# Mutations in a nanobody designed against a DUF3806 domain

A tyrosine on a β-strand stood out within an otherwise largely helical site on the target, a DUF3806 domain-containing protein from Gammaproteobacteria. The binder was a 115-residue nanobody (VHH). All structures and binding effects were computed and would need testing by experiment.

Target: MSVSGSELKQLMIDTAADASAYAAEEFAATLDQSVESLETVDQLILQAREKYGQDIHNSEIIFTLCNMFGAYVGEIFRNQYGGTWVYDASDNQAPSVFLQKGEYTFAFAGIIYQRLINDQTLSVRRYYEEAVTNAVPKQ

Starting nanobody: QVQLVESGGALVQPGGSLRLSCAASGFTFGTFAMRWYRQAPGKEREWVAGMLPYLGLTSYEDSVKGRFTISRDDARNTVYLQMNSLKPEDTAVYYCNVFSDGFYWGQGTQVTVSS

Co-folded model of the target and the binder:
Amino acid sequence: MSVSGSELKQLMIDTAADASAYAAEEFAATLDQSVESLETVDQLILQAREKYGQDIHNSEIIFTLCNMFGAYVGEIFRNQYGGTWVYDASDNQAPSVFLQKGEYTFAFAGIIYQRLINDQTLSVRRYYEEAVTNAVPKQ
Amino acid sequence: QVQLVESGGALVQPGGSLRLSCAASGFTFGTFAMRWYRQAPGKEREWVAGMLPYLGLTSYEDSVKGRFTISRDDARNTVYLQMNSLKPEDTAVYYCNVFSDGFYWGQGTQVTVSS
Repeated sequence: MSVSGSELKQLMIDTAADASAYAAEEFAATLDQSVESLETVDQLILQAREKYGQDIHNSEIIFTLCNMFGAYVGEIFRNQYGGTWVYDASDNQAPSVFLQKGEYTFAFAGIIYQRLINDQTLSVRRYYEEAVTNAVPKQ
Repeated sequence: QVQLVESGGALVQPGGSLRLSCAASGFTFGTFAMRWYRQAPGKEREWVAGMLPYLGLTSYEDSVKGRFTISRDDARNTVYLQMNSLKPEDTAVYYCNVFSDGFYWGQGTQVTVSS
């Protein structure tokens, strides 16, 4: 079943709210939709790795965390700078949901994945700041 | 292959109760957030209730809070929506949803509240 643009927007808002509830309940952490809270997301990713241990490599756990935190980060960006959520199910190895701002596309779930699995030195907060610099010129 | 099958929709009088079921397969039950949405005629689908993964914490849209309860039965891989104090405004097709490697919906079940 395809998803209309307005349905997708609402689903991503709902998914971002789930991330905040999950952070509070599973980690006693506050996600308040501020840019500053992206440092909290960076820490939550490390805490999730400790919590799940070897299970962190389970694809369903990965999808759960990446979907929720990716939606959360993207909603911060969209609320501040605009953009349009886009759903692409054509390739199961690429992010299925991304935010489009002008000519740029941002797979926020992808950066969650990279920090979670591949490179714990990658910062979600820094990625967000680079996304803003690239997509929102200050001229 | 993710599949969701809703059931339990019926015609009921105002003030009545129904329990909807969503039988889930194709993923490990409890791993993803599961949600109920509804779509009234001529309207877009709206969120009704959700259940977070693992601990299963629940949340509700304001107009149904106190009347509807989402729950699950892990042995049956089934999510429920218990609907009490039904109003004509609750008339809609009810869908369950999961967001895993994509968005998945069931075919929906019709709830009609009228005297």

Numbering was sequential along each chain, without an antibody scheme. Each round mutated the baseline, the best nanobody so far.

## Round 1: Tyr54Phe

The complex with the Tyr54Phe variant was predicted to be tighter than that with the starting nanobody. The starting design had no reliable binding mode, whereas Phe54, in CDR2, settled against target Tyr22 and Thr64. Removing the hydroxyl may have made the ring easier to bury. This variant became the baseline.

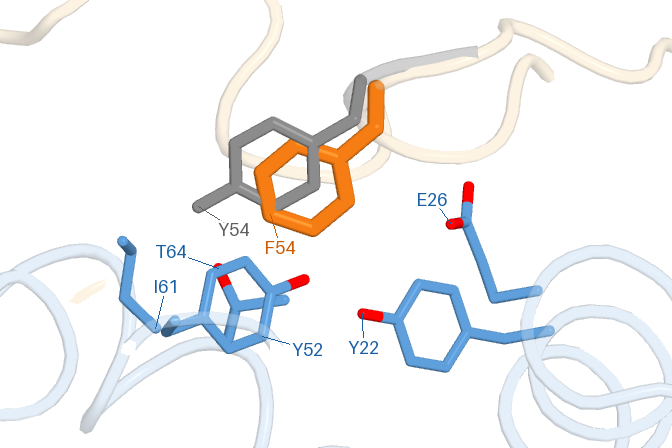
Tyr54Phe near target Tyr22 and Thr64, with the old side chain gray, the new one orange and target residues blue. Here and below, any dashes link polar atoms that lie close in one sampled model; a bond that most other predictions lack is treated as absent in the text.

## Round 2: Gly56Arg and Phe99Leu

Variant Gly56Arg/Phe99Leu showed a large loss in computed affinity and was discarded. Gly56 (CDR2) had made no consistent contact, while Phe99 (CDR3) had rested on target Thr15, Asn67 and Val97. The variant could not be placed with confidence. Either a less flexible CDR2 or the missing ring could have been responsible.

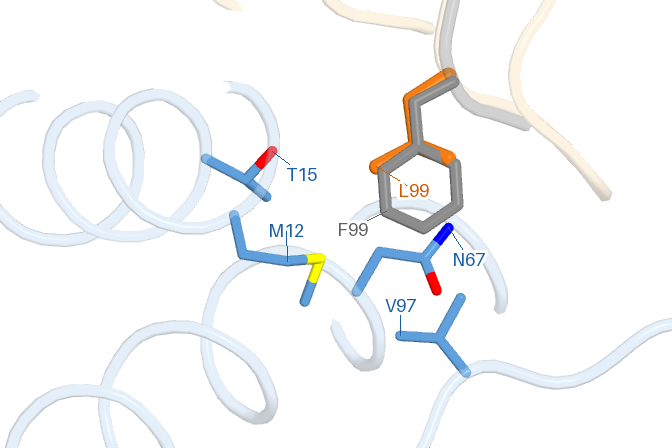
Phe99Leu near target Met12, Thr15, Asn67 and Val97.

## Round 3: Phe54Ile

The binder with Phe54Ile was expected to bind far less avidly than the baseline, which was retained. The ring's contacts with target Tyr22 and Thr64 gave way to an uncertain binding mode. Nonpolar character alone seemed insufficient, perhaps because isoleucine branches close to the backbone.

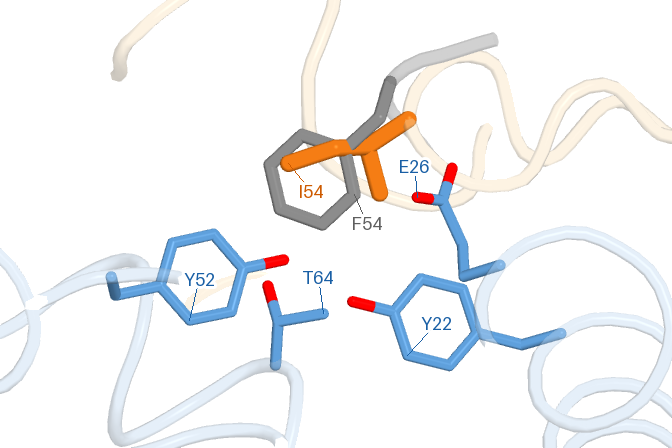
Phe54Ile near target Tyr22 and Thr64, with the variant superimposed on the earlier design's pose.

## Round 4: Leu55Asn and Asn97Arg

Against the target, Leu55Asn with Asn97Arg made for a worse predicted binder, and both were dropped. Leu55 (CDR2) had lain against target Glu25 and Glu26, and Asn97 (CDR3) had only grazed target Leu11. No dependable pose emerged, and the two increases in polarity could not be judged separately.

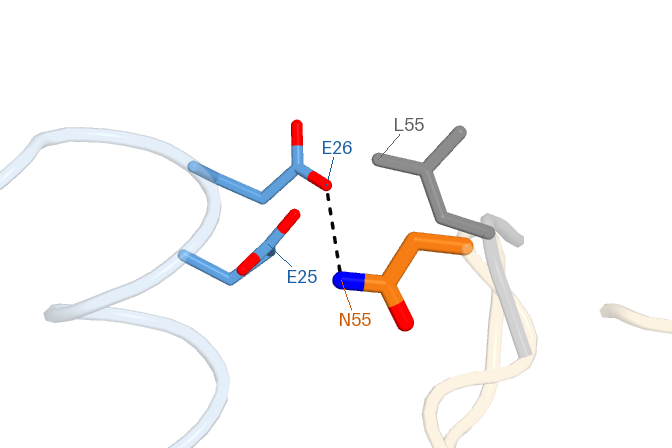
Leu55Asn near target Glu25 and Glu26.

## Round 5: Leu55Met

The Leu55Met complex was modelled as about as tight as the baseline complex. Methionine reproduced leucine's contacts with target Glu25 and Glu26, as might be expected of a similarly sized nonpolar side chain. Leucine stayed.

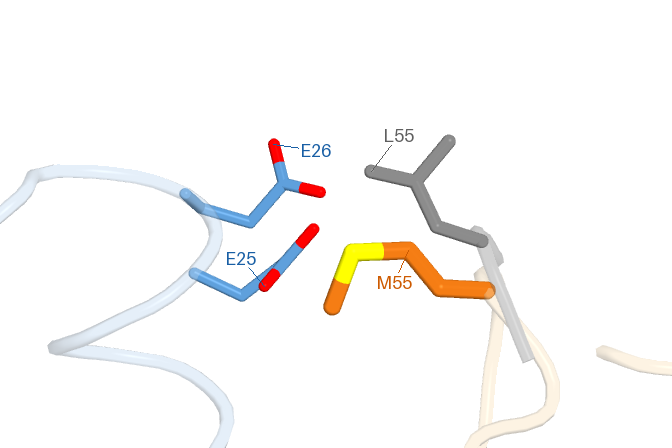
Leu55Met near target Glu25 and Glu26.

## Round 6: Ser59Arg

Variant Ser59Arg gave a gain in predicted affinity and was carried forward. Ser59 (CDR2) had no lasting contact, but arginine reached target Ala17 and Asp18 and formed a salt bridge with the latter. Its length and positive charge probably suited this acidic helix face.

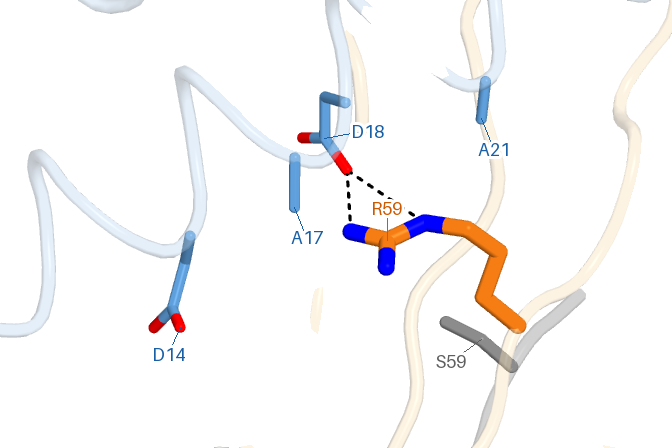
Ser59Arg near target Asp14, Ala17, Asp18 and Ala21.

## Round 7: Phe32Ser

The binder with Phe32Ser was predicted to bind much less avidly and was set aside. Phe32 (CDR1) had covered target Glu60, Phe63 and Thr64, whereas serine offered only a hydrogen bond to Glu60. Binder Thr28 lost its hydrogen bonds to that glutamate, and binder Glu44 its bond to target Ser6. New packing by binder Leu55, Leu57 and Phe103 apparently did not compensate in this background.

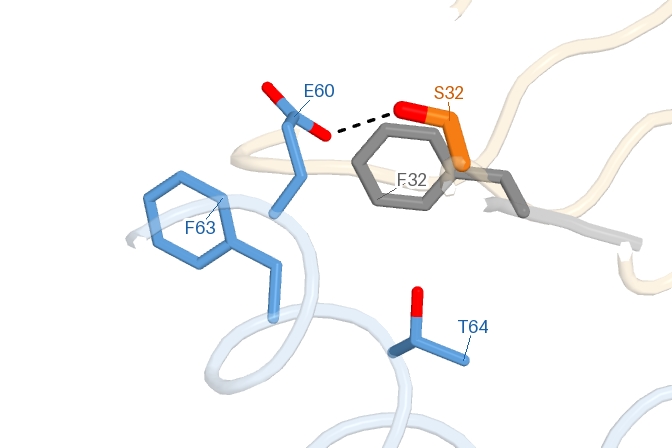
Phe32Ser near target Glu60, Phe63 and Thr64.

## Round 8: Phe54Met

Phe54Met left predicted binding roughly unchanged and was not adopted. Phe54 had by then been touching target Tyr22, Tyr52, Ile61 and Thr64, while methionine met Glu60 and Ile61 in a shifted pose. Binder Leu55 took over the two tyrosines and binder Leu52 reached Thr64, which may have offset losses in CDR1. A ring was thus apparently dispensable, with flexible methionine accommodated where isoleucine had not been.

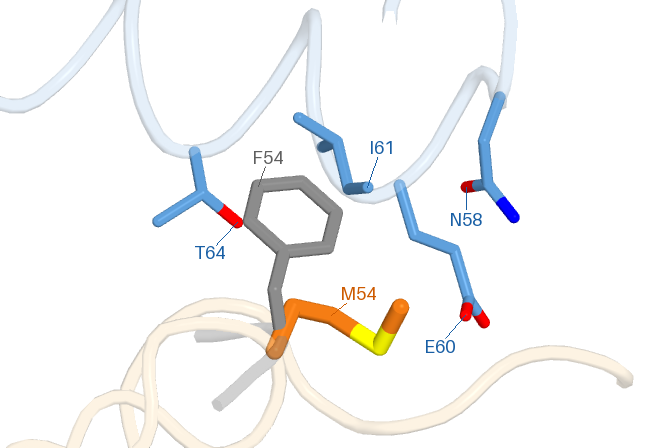
Phe54Met near target Glu60, Ile61 and Thr64, with the old binder superimposed on the new pose.

## Round 9: Phe32Leu, Phe99Trp and Phe103Ser

The complex carrying Phe32Leu, Phe99Trp and Phe103Ser was computed to be far weaker, so the baseline stood. In a shifted pose, Leu32 traded target Glu60 for Asn67, and Trp99 traded target Asn67 and Val97 for Leu11 and Met12. Phe103 (CDR3) had nestled among target Leu8, Leu11, Met12 and Tyr87, with a backbone hydrogen bond to Tyr87. Serine merely brushed target Val3 and Leu11. Vacating that hydrophobic patch was a plausible cause, though not an isolated one.

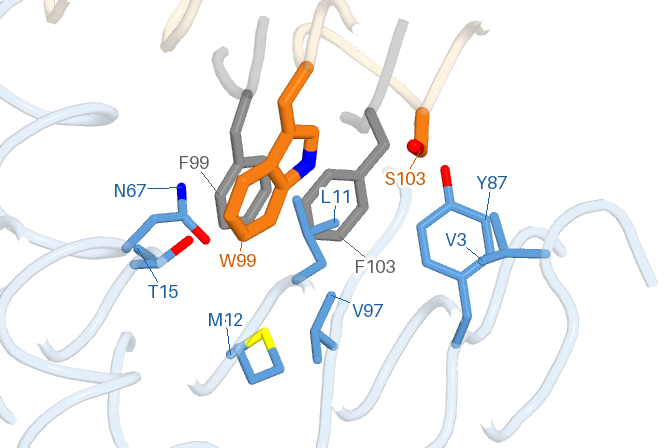
Phe99Trp and Phe103Ser near target Leu11, Met12, Tyr87 and Val97.

## Round 10: Leu57His and Arg59Val

Variant Leu57His/Arg59Val showed a loss in modelled affinity and was not kept. His57 (CDR2) preserved leucine's contact with target Glu25 and added a hydrogen bond to it. Val59, however, gave up target Ala17 and the Asp18 salt bridge, scarcely reaching Ala21. The missing charge pair was the likelier cause, given round 6.

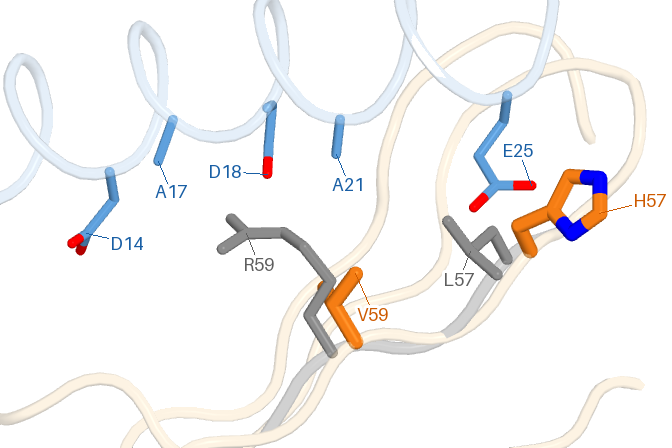
Arg59Val and Leu57His near target Asp18, Ala21 and Glu25.

## Round 11: Leu57Phe and Gly102Tyr

The binder with Leu57Phe and Gly102Tyr was expected to bind more avidly and became the baseline. Phe57 remained on target Glu25, and binder Arg59 gained target Ala21. Gly102 (CDR3) had hardly touched target Tyr87 and Pro95, whereas tyrosine lay against Ala89, Asn92 and Ser96 and hydrogen-bonded to the Asn92 backbone. This added surface probably helped, although neither mutation was tested alone.

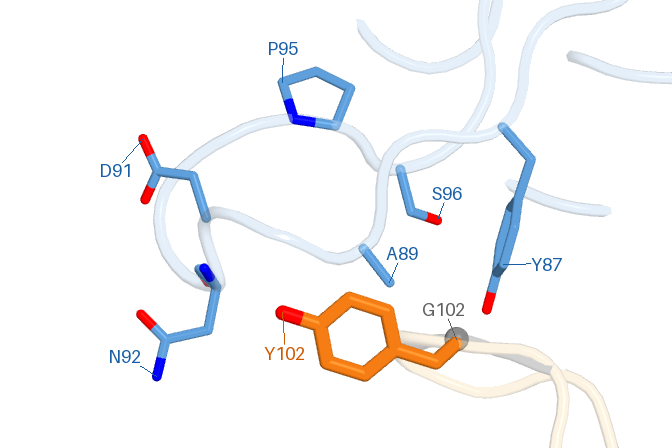
Gly102Tyr near target Ala89, Asn92, Pro95 and Ser96.

## Round 12: Arg35Gly

Against the target, Arg35Gly made for a much worse predicted binder and was rejected. Arg35 (CDR1) had supplied a hydrogen bond to target Thr15 and a salt bridge to Asp18. With glycine, no credible pose remained, suggesting that the arginine anchored the interface.

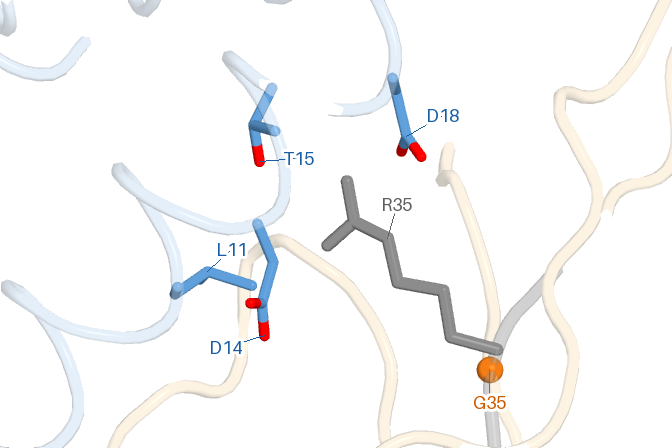
Arg35Gly near target Leu11, Asp14, Thr15 and Asp18.

## Round 13: Phe32Ser, Phe99Trp and Phe103Ile

The complex carrying Phe32Ser, Phe99Trp and Phe103Ile was predicted to be tighter, and all three were carried forward. The pose shifted, and Ser32 kept only target Phe63 of the former ring's partners. Trp99 lost target Thr15 and a backbone hydrogen bond to Asn67, but spanned Leu11, Met12, Phe63, Asn67 and Val97. Ile103 exchanged target Leu8 and Met12 for Val3, retaining Leu11, Tyr87 and the backbone bond.

Binder Arg35, Leu52 and Phe54 gained contacts, while binder Thr28 lost its bonds to target Glu60. Because Phe32Ser and Phe99Trp had both appeared in unfavorable variants, the benefit seemed to depend on context. Smaller residues at 32 and 103 may have made room for the tryptophan, with isoleucine still covering the hydrophobic patch.

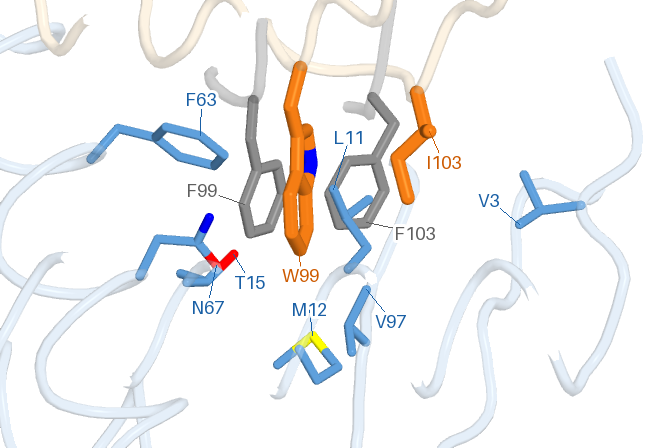
Phe103Ile and Phe99Trp near target Val3, Leu11, Met12, Phe63 and Val97.

## Round 14: Leu55Val

Variant Leu55Val gave a loss in computed affinity, and leucine was retained. In the baseline pose, Leu55 sat among target Tyr22, Tyr52, Thr64, Leu65 and Met68, whereas valine touched only Glu26. It was probably too short to fill that largely hydrophobic cluster.

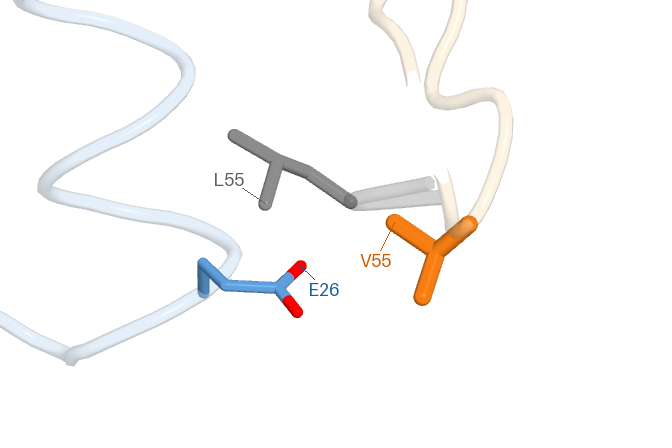
Leu55Val near target Glu26, with the old binder superimposed on the new pose.

## Round 15: Gly30Ser

The binder with Gly30Ser was predicted to bind less avidly and was dropped. Gly30 (CDR1) had only skimmed target Glu60, and serine found no steady partner. The pose moved, costing binder Ser32, Leu52 and Phe54 contacts while others formed nearby. Local contacts did not explain the result, though the loop may have needed glycine's backbone freedom.

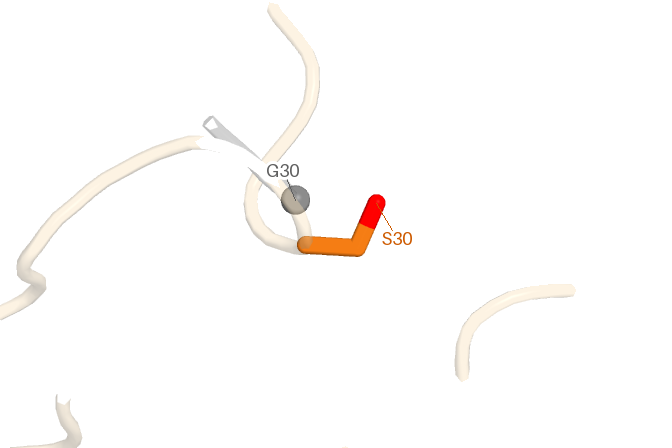
Gly30Ser, with the old binder superimposed on the new pose and no target residue close enough to be drawn.

## Round 16: Ile103Tyr

Ile103Tyr made for a far worse predicted binder and was not adopted. Tyrosine kept the contacts with target Val3, Leu11 and Tyr87, including the backbone bond, so these gave no explanation. Elsewhere, binder Ser32 and Trp99 lost target Phe63, and binder Arg35 lost Leu11. Phenylalanine had been accommodated here earlier, so the hydroxyl, or a ring alongside Trp99, may have disturbed the fit.

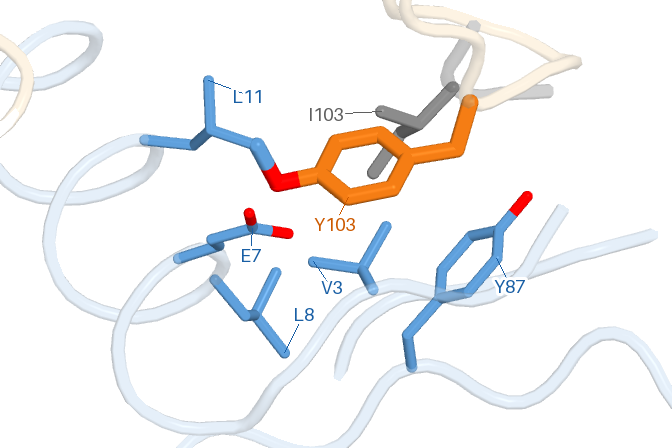
Ile103Tyr near target Val3, Leu8, Leu11 and Tyr87.

## The final design

The round 13 nanobody was the best overall, with a confidently modelled interface and far better predicted binding than the start. It carried Phe32Ser, Tyr54Phe, Leu57Phe, Ser59Arg, Phe99Trp, Gly102Tyr and Phe103Ile.

Final nanobody: QVQLVESGGALVQPGGSLRLSCAASGFTFGTSAMRWYRQAPGKEREWVAGMLPFLGFTRYEDSVKGRFTISRDDARNTVYLQMNSLKPEDTAVYYCNVWSDYIYWGQGTQVTVSS

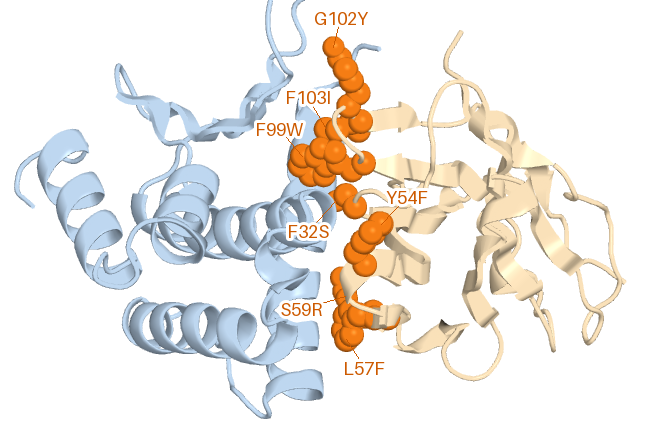
The final complex, with the target pale blue, the binder pale orange and side chains differing from the start as orange spheres.

## What the target wanted from a binder

The predictions favored arginines at binder positions 35 and 59, both paired with target Asp18. The framework added support, with Tyr37 and Trp47 on target Asp14, and Arg45 and Trp105 on target Glu7.

In CDR2, they favored phenylalanine or methionine at 54 and a nonpolar side chain of leucine's reach at 55, with Phe57 lying over target Ala21, Tyr22 and Glu25. In CDR3, the preferred combination placed Trp99 between target Met12, Phe63 and Val97, Tyr102 on the Ala89 and Pro95 loop contacts, and Ile103 against Leu11 and Tyr87. Serine at 32 was favorable only in company with Trp99 and Ile103.

The predictions argued against removing either arginine, placing tyrosine or isoleucine at 54, shortening 55 to valine, replacing Gly30 with serine, or setting tyrosine at 103 alongside Trp99.